A nanobody against a DUF3303 domain-containing protein

The target was a DUF3303 domain-containing protein from Candidatus Lokiarchaeota.

Target sequence: MVKIMMVAKFPPHKLNELIKNYMSTDKPAYPDFLKKVEHWAAQVIDDKHKTYAVYECPDDKVLESMAALSKRFIYYASVEGYTFKMELLTEADAAIKYMLEK

Starting nanobody, numbered sequentially along the chain: QVQLQESGGGLVQAGGSLRLSCAASGRISSNGTSGWFRQAPGKEREFVAAVFYAFGATYNADSVKGRFTISRDNAKNTVSLQMNSLKPEDTAVYYCAAASHPPDSPNEFDYWGQGTQVTVSS

This is the structural model for those sequences.
């Protein structure tokens, strides 16, 4: 399983417009193998609201999952001032192990 | 686990008001969300209103904007829906729902009540 983090920022006064997009039936659907496993909000950080969401997908579905996430978050980016980034995550134990190998 | 119990449904004449309540057993995360959905006969369940705890914000669907108000009582662990200027089109079973994070889809609400009937007569 691969984890993908989506980090988004948006102006506080655009919150209701973003929530409307969240509840919309028009937004791009996720494939069944892509699951959101974490979602956190931080209020008014650096003049913006910020969200963190972590998704999980099978190893052989990473490219399709990244495409689906990009499509969905571009839909959210129709809200003026909304920005996002996508990060592939490596488990810390696995990353540390590789760094310590000769 | 969270269990949700709705109350306050019933029969009301058009133009009237009702207040729905939802009591939660167990704790919903401070990052969570509470909301109301409704389902009219022969129609799909639709989103009505939500309160997002982390943002301290409420949101109403366009169909009820200006008529319905969602509110949360943190001390009593309850969420209410004040419904004013009721129309026959508001006739539905109303469901309380909750999520342990901010949902970015109606499908992300994890806990559901059994529903309470609201009937608006002309």

All structures and binding outcomes here were computed, and none was measured.

The first step was F55W, in the binder's CDR2, where the phenylalanine lay against F10, L15, A41 and H49 of the target. For F55W, predicted binding was higher. The tryptophan kept those neighbours and also reached the target's I19 and T51, probably because its larger ring system filled this mostly nonpolar site more completely. The variant became the current lead.

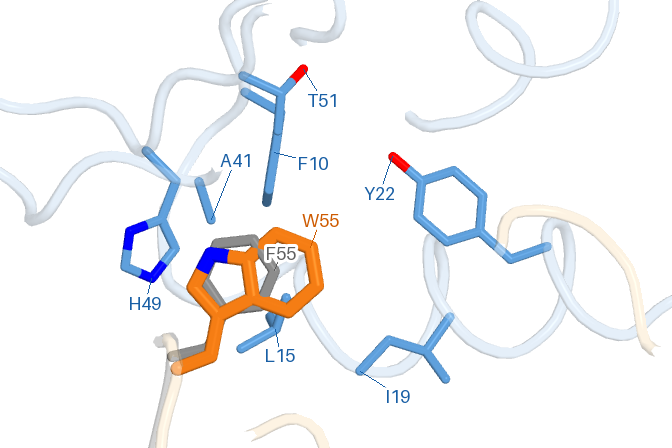
Close-up of F55W near the target's F10, L15, I19, A41, H49 and T51, with the old side chain gray, the new one orange and target residues blue. The close-ups each come from a single predicted structure, whose polar contacts are dashed; the text follows the consensus of the predictions, so the two can differ.

Next came D104M/P106F/E108W, in CDR3. The binder's D104 formed salt bridges with the target's K36 and R72, rested on Y22, and hydrogen-bonded to Y76 and, through backbone, to K27 and R72. P106 touched the target's M23, and E108 paired with K36. The change hurt predicted binding severely. No reliable bound arrangement emerged, so the new contacts could not be read. Trading acids for bulky hydrophobic groups plausibly left the target's positive charges without partners.

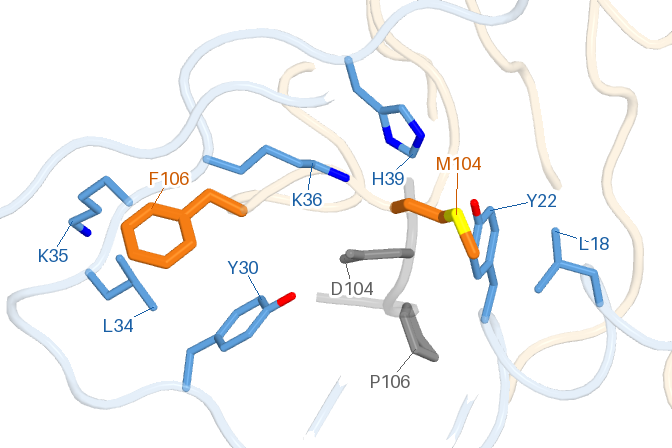
D104M and P106F near the target's Y22, K35, K36 and H39, with the variant laid onto the earlier design's pose.

The following step, D104V, altered only the aspartate that paired with the target's K36 and R72. In sum, it was a predicted setback. Valine merely grazed the surrounding residues, and a backbone hydrogen bond between the binder's S105 and the target's Y22 also disappeared. As a lone mutation, it offered direct evidence that this site preferred a carboxylate to a small nonpolar side chain.

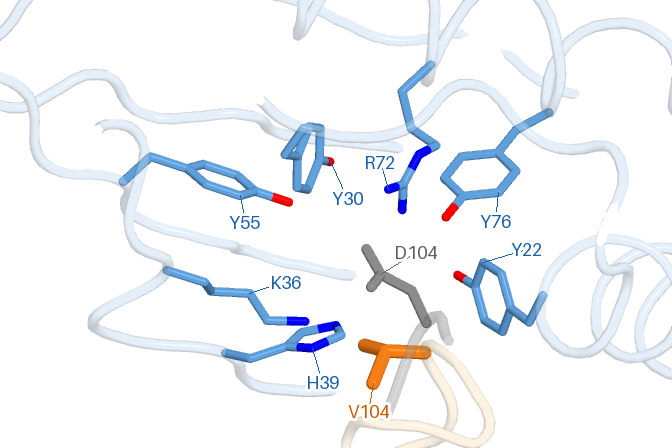
D104V among the target's Y22, K36, H39, R72 and Y76.

H101G removed a CDR3 side chain that leaned on the target's H39. Swapping in glycine left an about equally good binder in the prediction. G101 made a backbone hydrogen bond to H39, while small gains and losses of contact ran along the loop. The histidine ring appeared dispensable, but its removal brought no advantage, and the current lead stayed.

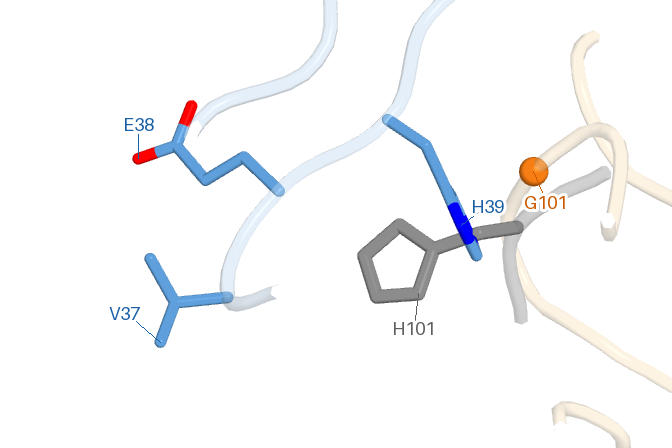
H101G beside the target's V37, E38 and H39.

P103V/D104P/P106I replaced the CDR3 prolines that touched the target's M23, along with the aspartate between them that engaged K36 and R72. Binding was expected to decrease relative to the current lead. V103 lay against the target's Y22 and I106 against M23, but P104 only brushed M23, and the binder's P102 lost its backbone hydrogen bond to H39. The missing acid was a likely cause, given D104V, although the mutations were not separated.

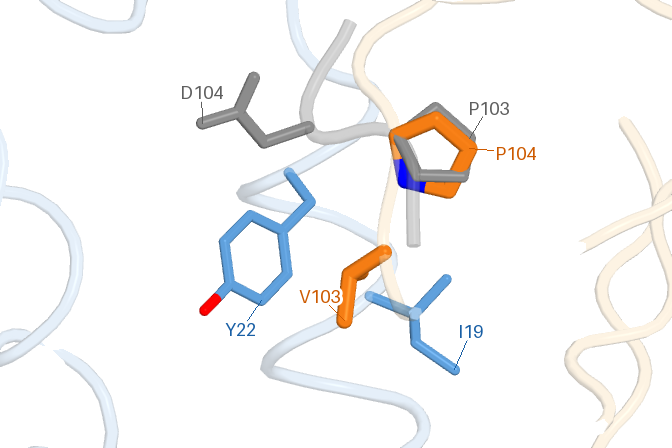
D104P and P103V near the target's I19 and Y22, with the old binder laid onto the new pose.

In P103V/S105D, the binder's P103 had rested on the target's M23, and S105 had shared a backbone hydrogen bond with Y22. For this pair, computed binding was higher. D105 lay along the target's K27 and formed a salt bridge with it, while V103 made only glancing contact with Y22 and M23. The binder's F52 also gained contact with M23. An added acid facing a lysine was the most evident explanation, though neither mutation was tested alone. Both were carried forward in the current lead.

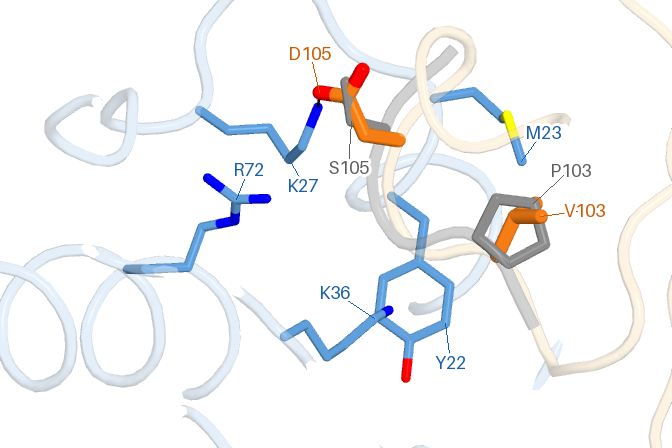
S105D and P103V near the target's Y22, M23, K27, K36 and R72.

The next step was P102L/P106Y/E108S, again in CDR3. P102 touched the target's H39 and made a backbone hydrogen bond to it, P106 contacted M23, and E108 paired with K36. The change hurt modelled binding. L102 spread over the target's H39, W40 and A41 without the hydrogen bond, Y106 met T25 instead of M23, and S108 scarcely reached K36. Wider nonpolar contact apparently did not repay what was lost, including the salt bridge from position 108.

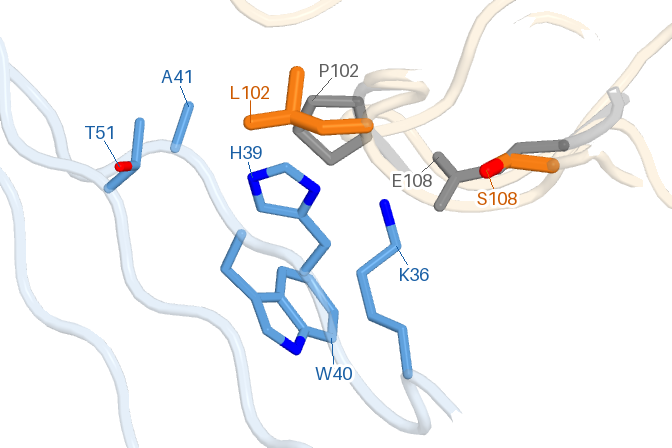
P102L and E108S near the target's K36, H39, W40 and A41.

P102M changed only the proline that lay against the target's H39. Overall, it was predicted to be a neutral change. Methionine touched H39 and A41 but lacked the backbone hydrogen bond, and the binder's N31 lost its bond to the A41 backbone. Elsewhere, the binder's D104 regained a hydrogen bond to the target's Y76. These shifts may have cancelled, suggesting some tolerance at position 102. The proline was retained.

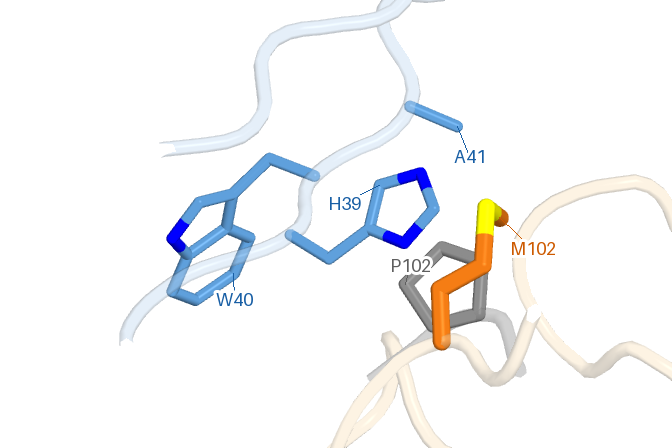
P102M beside the target's H39, W40 and A41.

Y59Q/D105Q altered a CDR2 tyrosine that lay across the target's helical residues I19, K20 and M23, and the CDR3 aspartate paired with K27. Swapping in the glutamines left a much weaker predicted binder. Q59 kept the tyrosine's neighbours, whereas Q105 gave up the salt bridge and hydrogen-bonded to the target's R72. The binder's P106 also came away from M23. Loss of charge was a plausible contributor, but a cost from Y59Q could not be excluded.

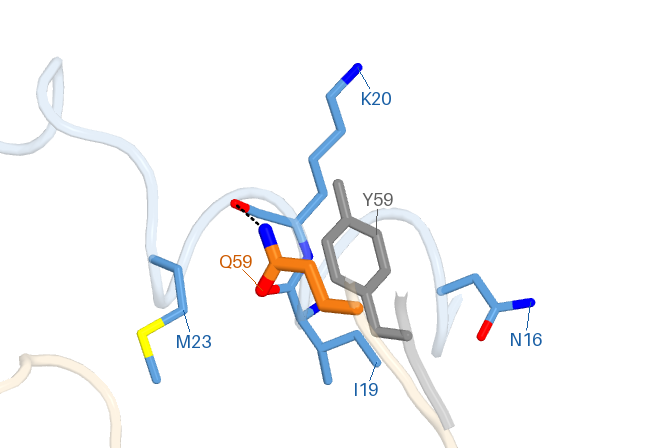
Y59Q beside the target's N16, I19, K20 and M23.

W55T/P102Q replaced the CDR2 tryptophan seated among the target's F10, L15, A41, H49 and T51, together with the CDR3 proline at H39. Binding was expected to fall far below that of the current lead. T55 had only a marginal contact with the target's Q43, and the binder's A54 lost its backbone hydrogen bond to that residue. Q102 still touched H39 and made backbone hydrogen bonds to it and K36. The vacated aromatic site therefore seemed the likelier cause.

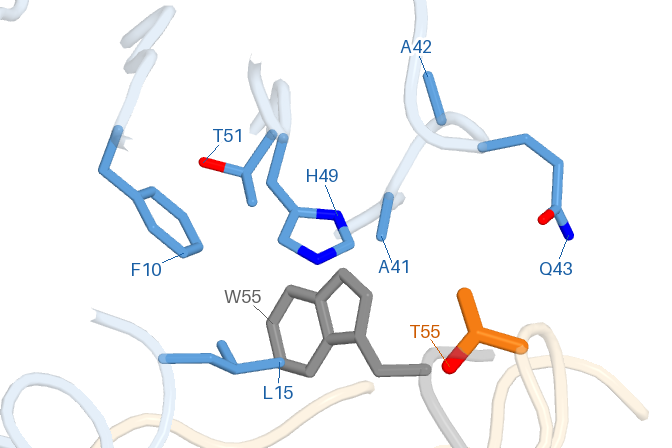
W55T among the target's F10, L15, A41, Q43, H49 and T51.

The next step combined F52W/D104P/P106V. In CDR2, F52 touched the target's I19 and M23. In CDR3, D104 lay against Y22 and H39 while pairing with K36 and R72, and P106 touched M23. For this combination, predicted binding was lower. All the new residues preserved the old packing, but P104 could form no salt bridges. This again pointed to a need for charge at position 104, and left the effect of F52W unresolved.

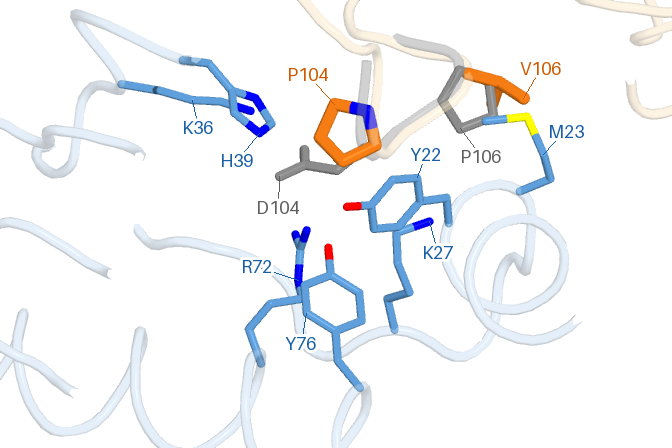
D104P and P106V near the target's Y22, M23, K36, H39 and R72.

Y59A/D104E/P106G changed the binder's tyrosine over I19, K20 and M23, its aspartate paired with K36 and R72, and its proline on M23. The change helped predicted binding. E104 kept the salt bridge to the target's K36, though not to R72, and lay against Y22, H39 and Y76, with a hydrogen bond to H39 and a backbone one to Y76. G106 made little contact. A59 touched the target's L15, N16 and I19, and the binder's W55 left L15 but gained a hydrogen bond to the A42 backbone. The longer acid and smaller side chains may have let the binder settle differently, though no single mutation could be credited. All three entered the current lead.

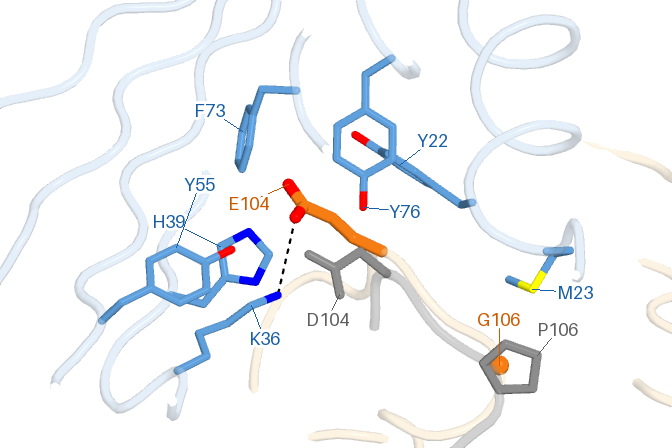
D104E and P106G near the target's Y22, M23, K36, H39 and Y76.

In N31A/D105V/E108L, the CDR1 asparagine had touched the target's W40 and hydrogen-bonded to the strand backbone at H39 and A41. The CDR3 acids D105 and E108 had paired with K27 and K36, respectively. Taken together, the mutations were a large predicted setback. The modelling found no dependable pose. None of the new side chains could supply those hydrogen bonds or charges, so the binder probably lost several polar anchors at once.

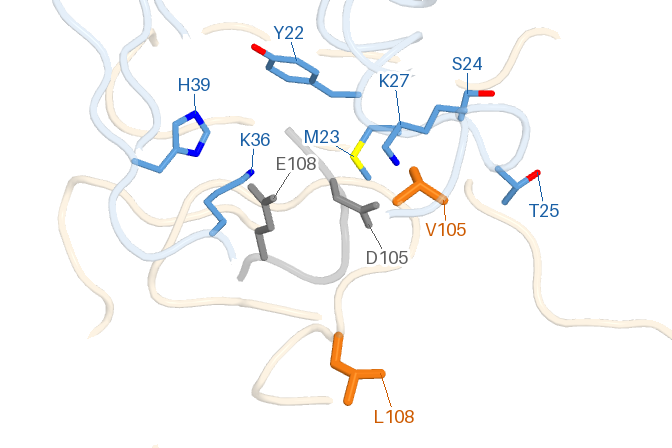
D105V and E108L near the target's Y22, K27, K36 and H39.

A59Y/P102I/E104D restored two earlier residues and added an isoleucine. In the current lead, A59 touched the target's L15, N16 and I19, P102 covered H39, W40 and A41, and E104 engaged Y22, K36, H39 and Y76. Swapping these in left a weaker binder by prediction. Y59 returned to I19, K20 and M23, and I102 kept the proline's packing while its backbone bond moved from H39 to K36. D104 still paired with K36 but made no hydrogen bond to H39, and the binder's W55 lost its bond to A42. Part of the preceding rearrangement seemed to have been undone.

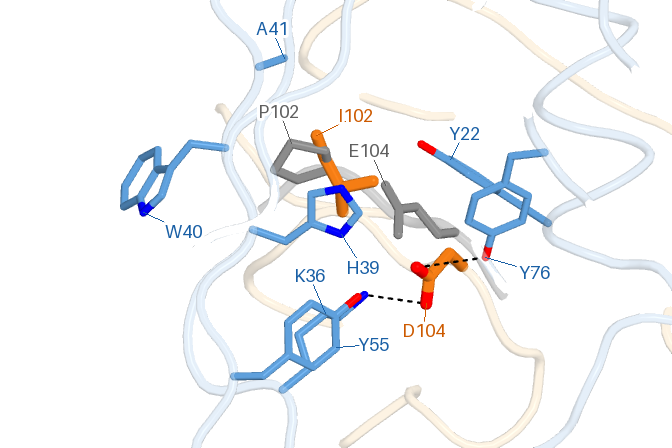
E104D and P102I near the target's Y22, K36, H39, W40 and Y76.

P102I/E104D/D110T altered the same proline and glutamate beside the target's H39, along with a CDR3 aspartate that had no stable target contact. Binding was expected to decrease relative to the current lead. T110 likewise made no lasting contact. I102 added packing with the target's Y22, and D104 paired with K36 and R72, although the binder's W55 slipped off F10. With gains as well as losses, the contacts did not clearly explain the result.

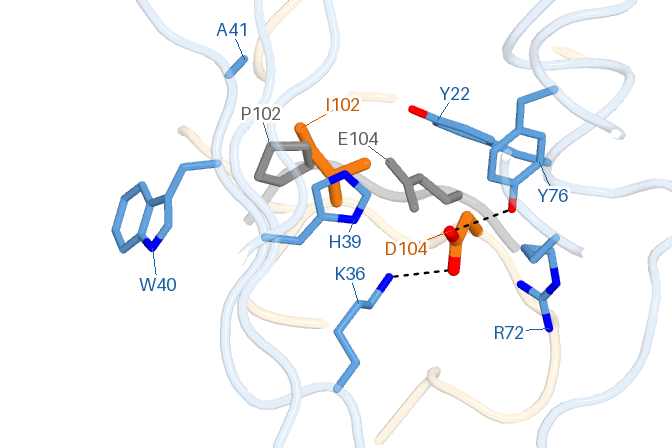
E104D and P102I near the target's Y22, K36, H39, A41 and R72.

P102I/E104D/G106P joined the same pair of mutations to a change in the CDR3 glycine that grazed the target's Y22 and M23. For this variant, predicted binding was much lower. P106 touched M23 and D104 still paired with K36, but neither I102 nor D104 hydrogen-bonded to H39. The binder's N31 and W55 also lost their bonds to the backbone of A41 and A42, respectively. Proline may have stiffened the loop unfavorably in this setting. Because P102I and E104D always appeared together, their individual costs remained unknown.

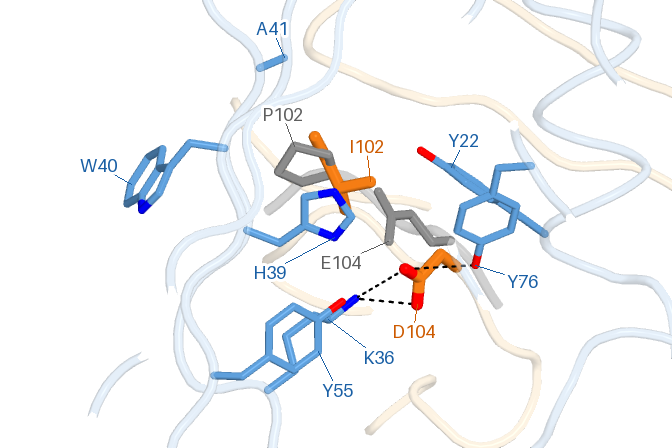
E104D and P102I near the target's K36, H39, W40, A41 and Y76.

The best design overall was the lead established by Y59A/D104E/P106G, which also carried F55W, P103V and S105D. It was predicted to bind far better than the starting nanobody, with a confidently modelled interface.

Final sequence: QVQLQESGGGLVQAGGSLRLSCAASGRISSNGTSGWFRQAPGKEREFVAAVFYAWGATANADSVKGRFTISRDNAKNTVSLQMNSLKPEDTAVYYCAAASHPVEDGNEFDYWGQGTQVTVSS

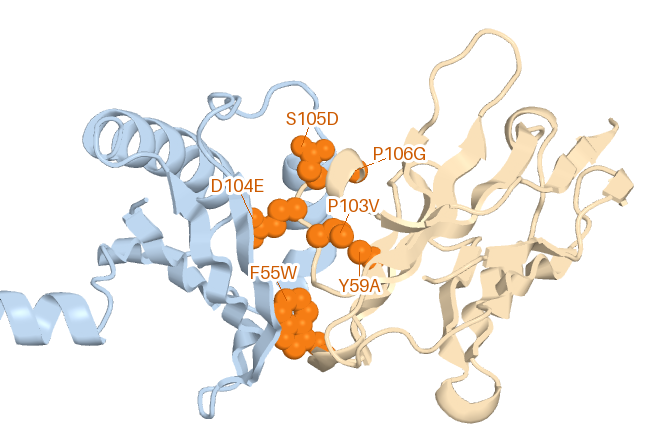
The whole final complex, with the target pale blue, the binder pale orange and the side chains that differ from the start as orange spheres.

The predictions favored a binder with a large aromatic group in CDR2 and an acidic CDR3. At binder position 55, tryptophan best suited the site formed by the target's F10, A41, H49 and T51. Position 104 called for an acid facing the target's K36, with glutamate in the best design, and D105 and E108 supplied further partners for K27 and K36. The binder's N31 and P102 held the target's strand from H39 to A41, while F47 and F52 covered the helix around I19 and D62 paired with K20, though these last three were not individually tested.

Small residues at binder positions 59 and 106 were favored in combination with E104, and glycine at 101 or methionine at 102 was tolerated. The changes to avoid, by these predictions, were replacing the CDR3 acids with uncharged residues and shrinking the aromatic side chain at 55. Extra hydrophobic bulk in CDR3 never made up for a lost charge.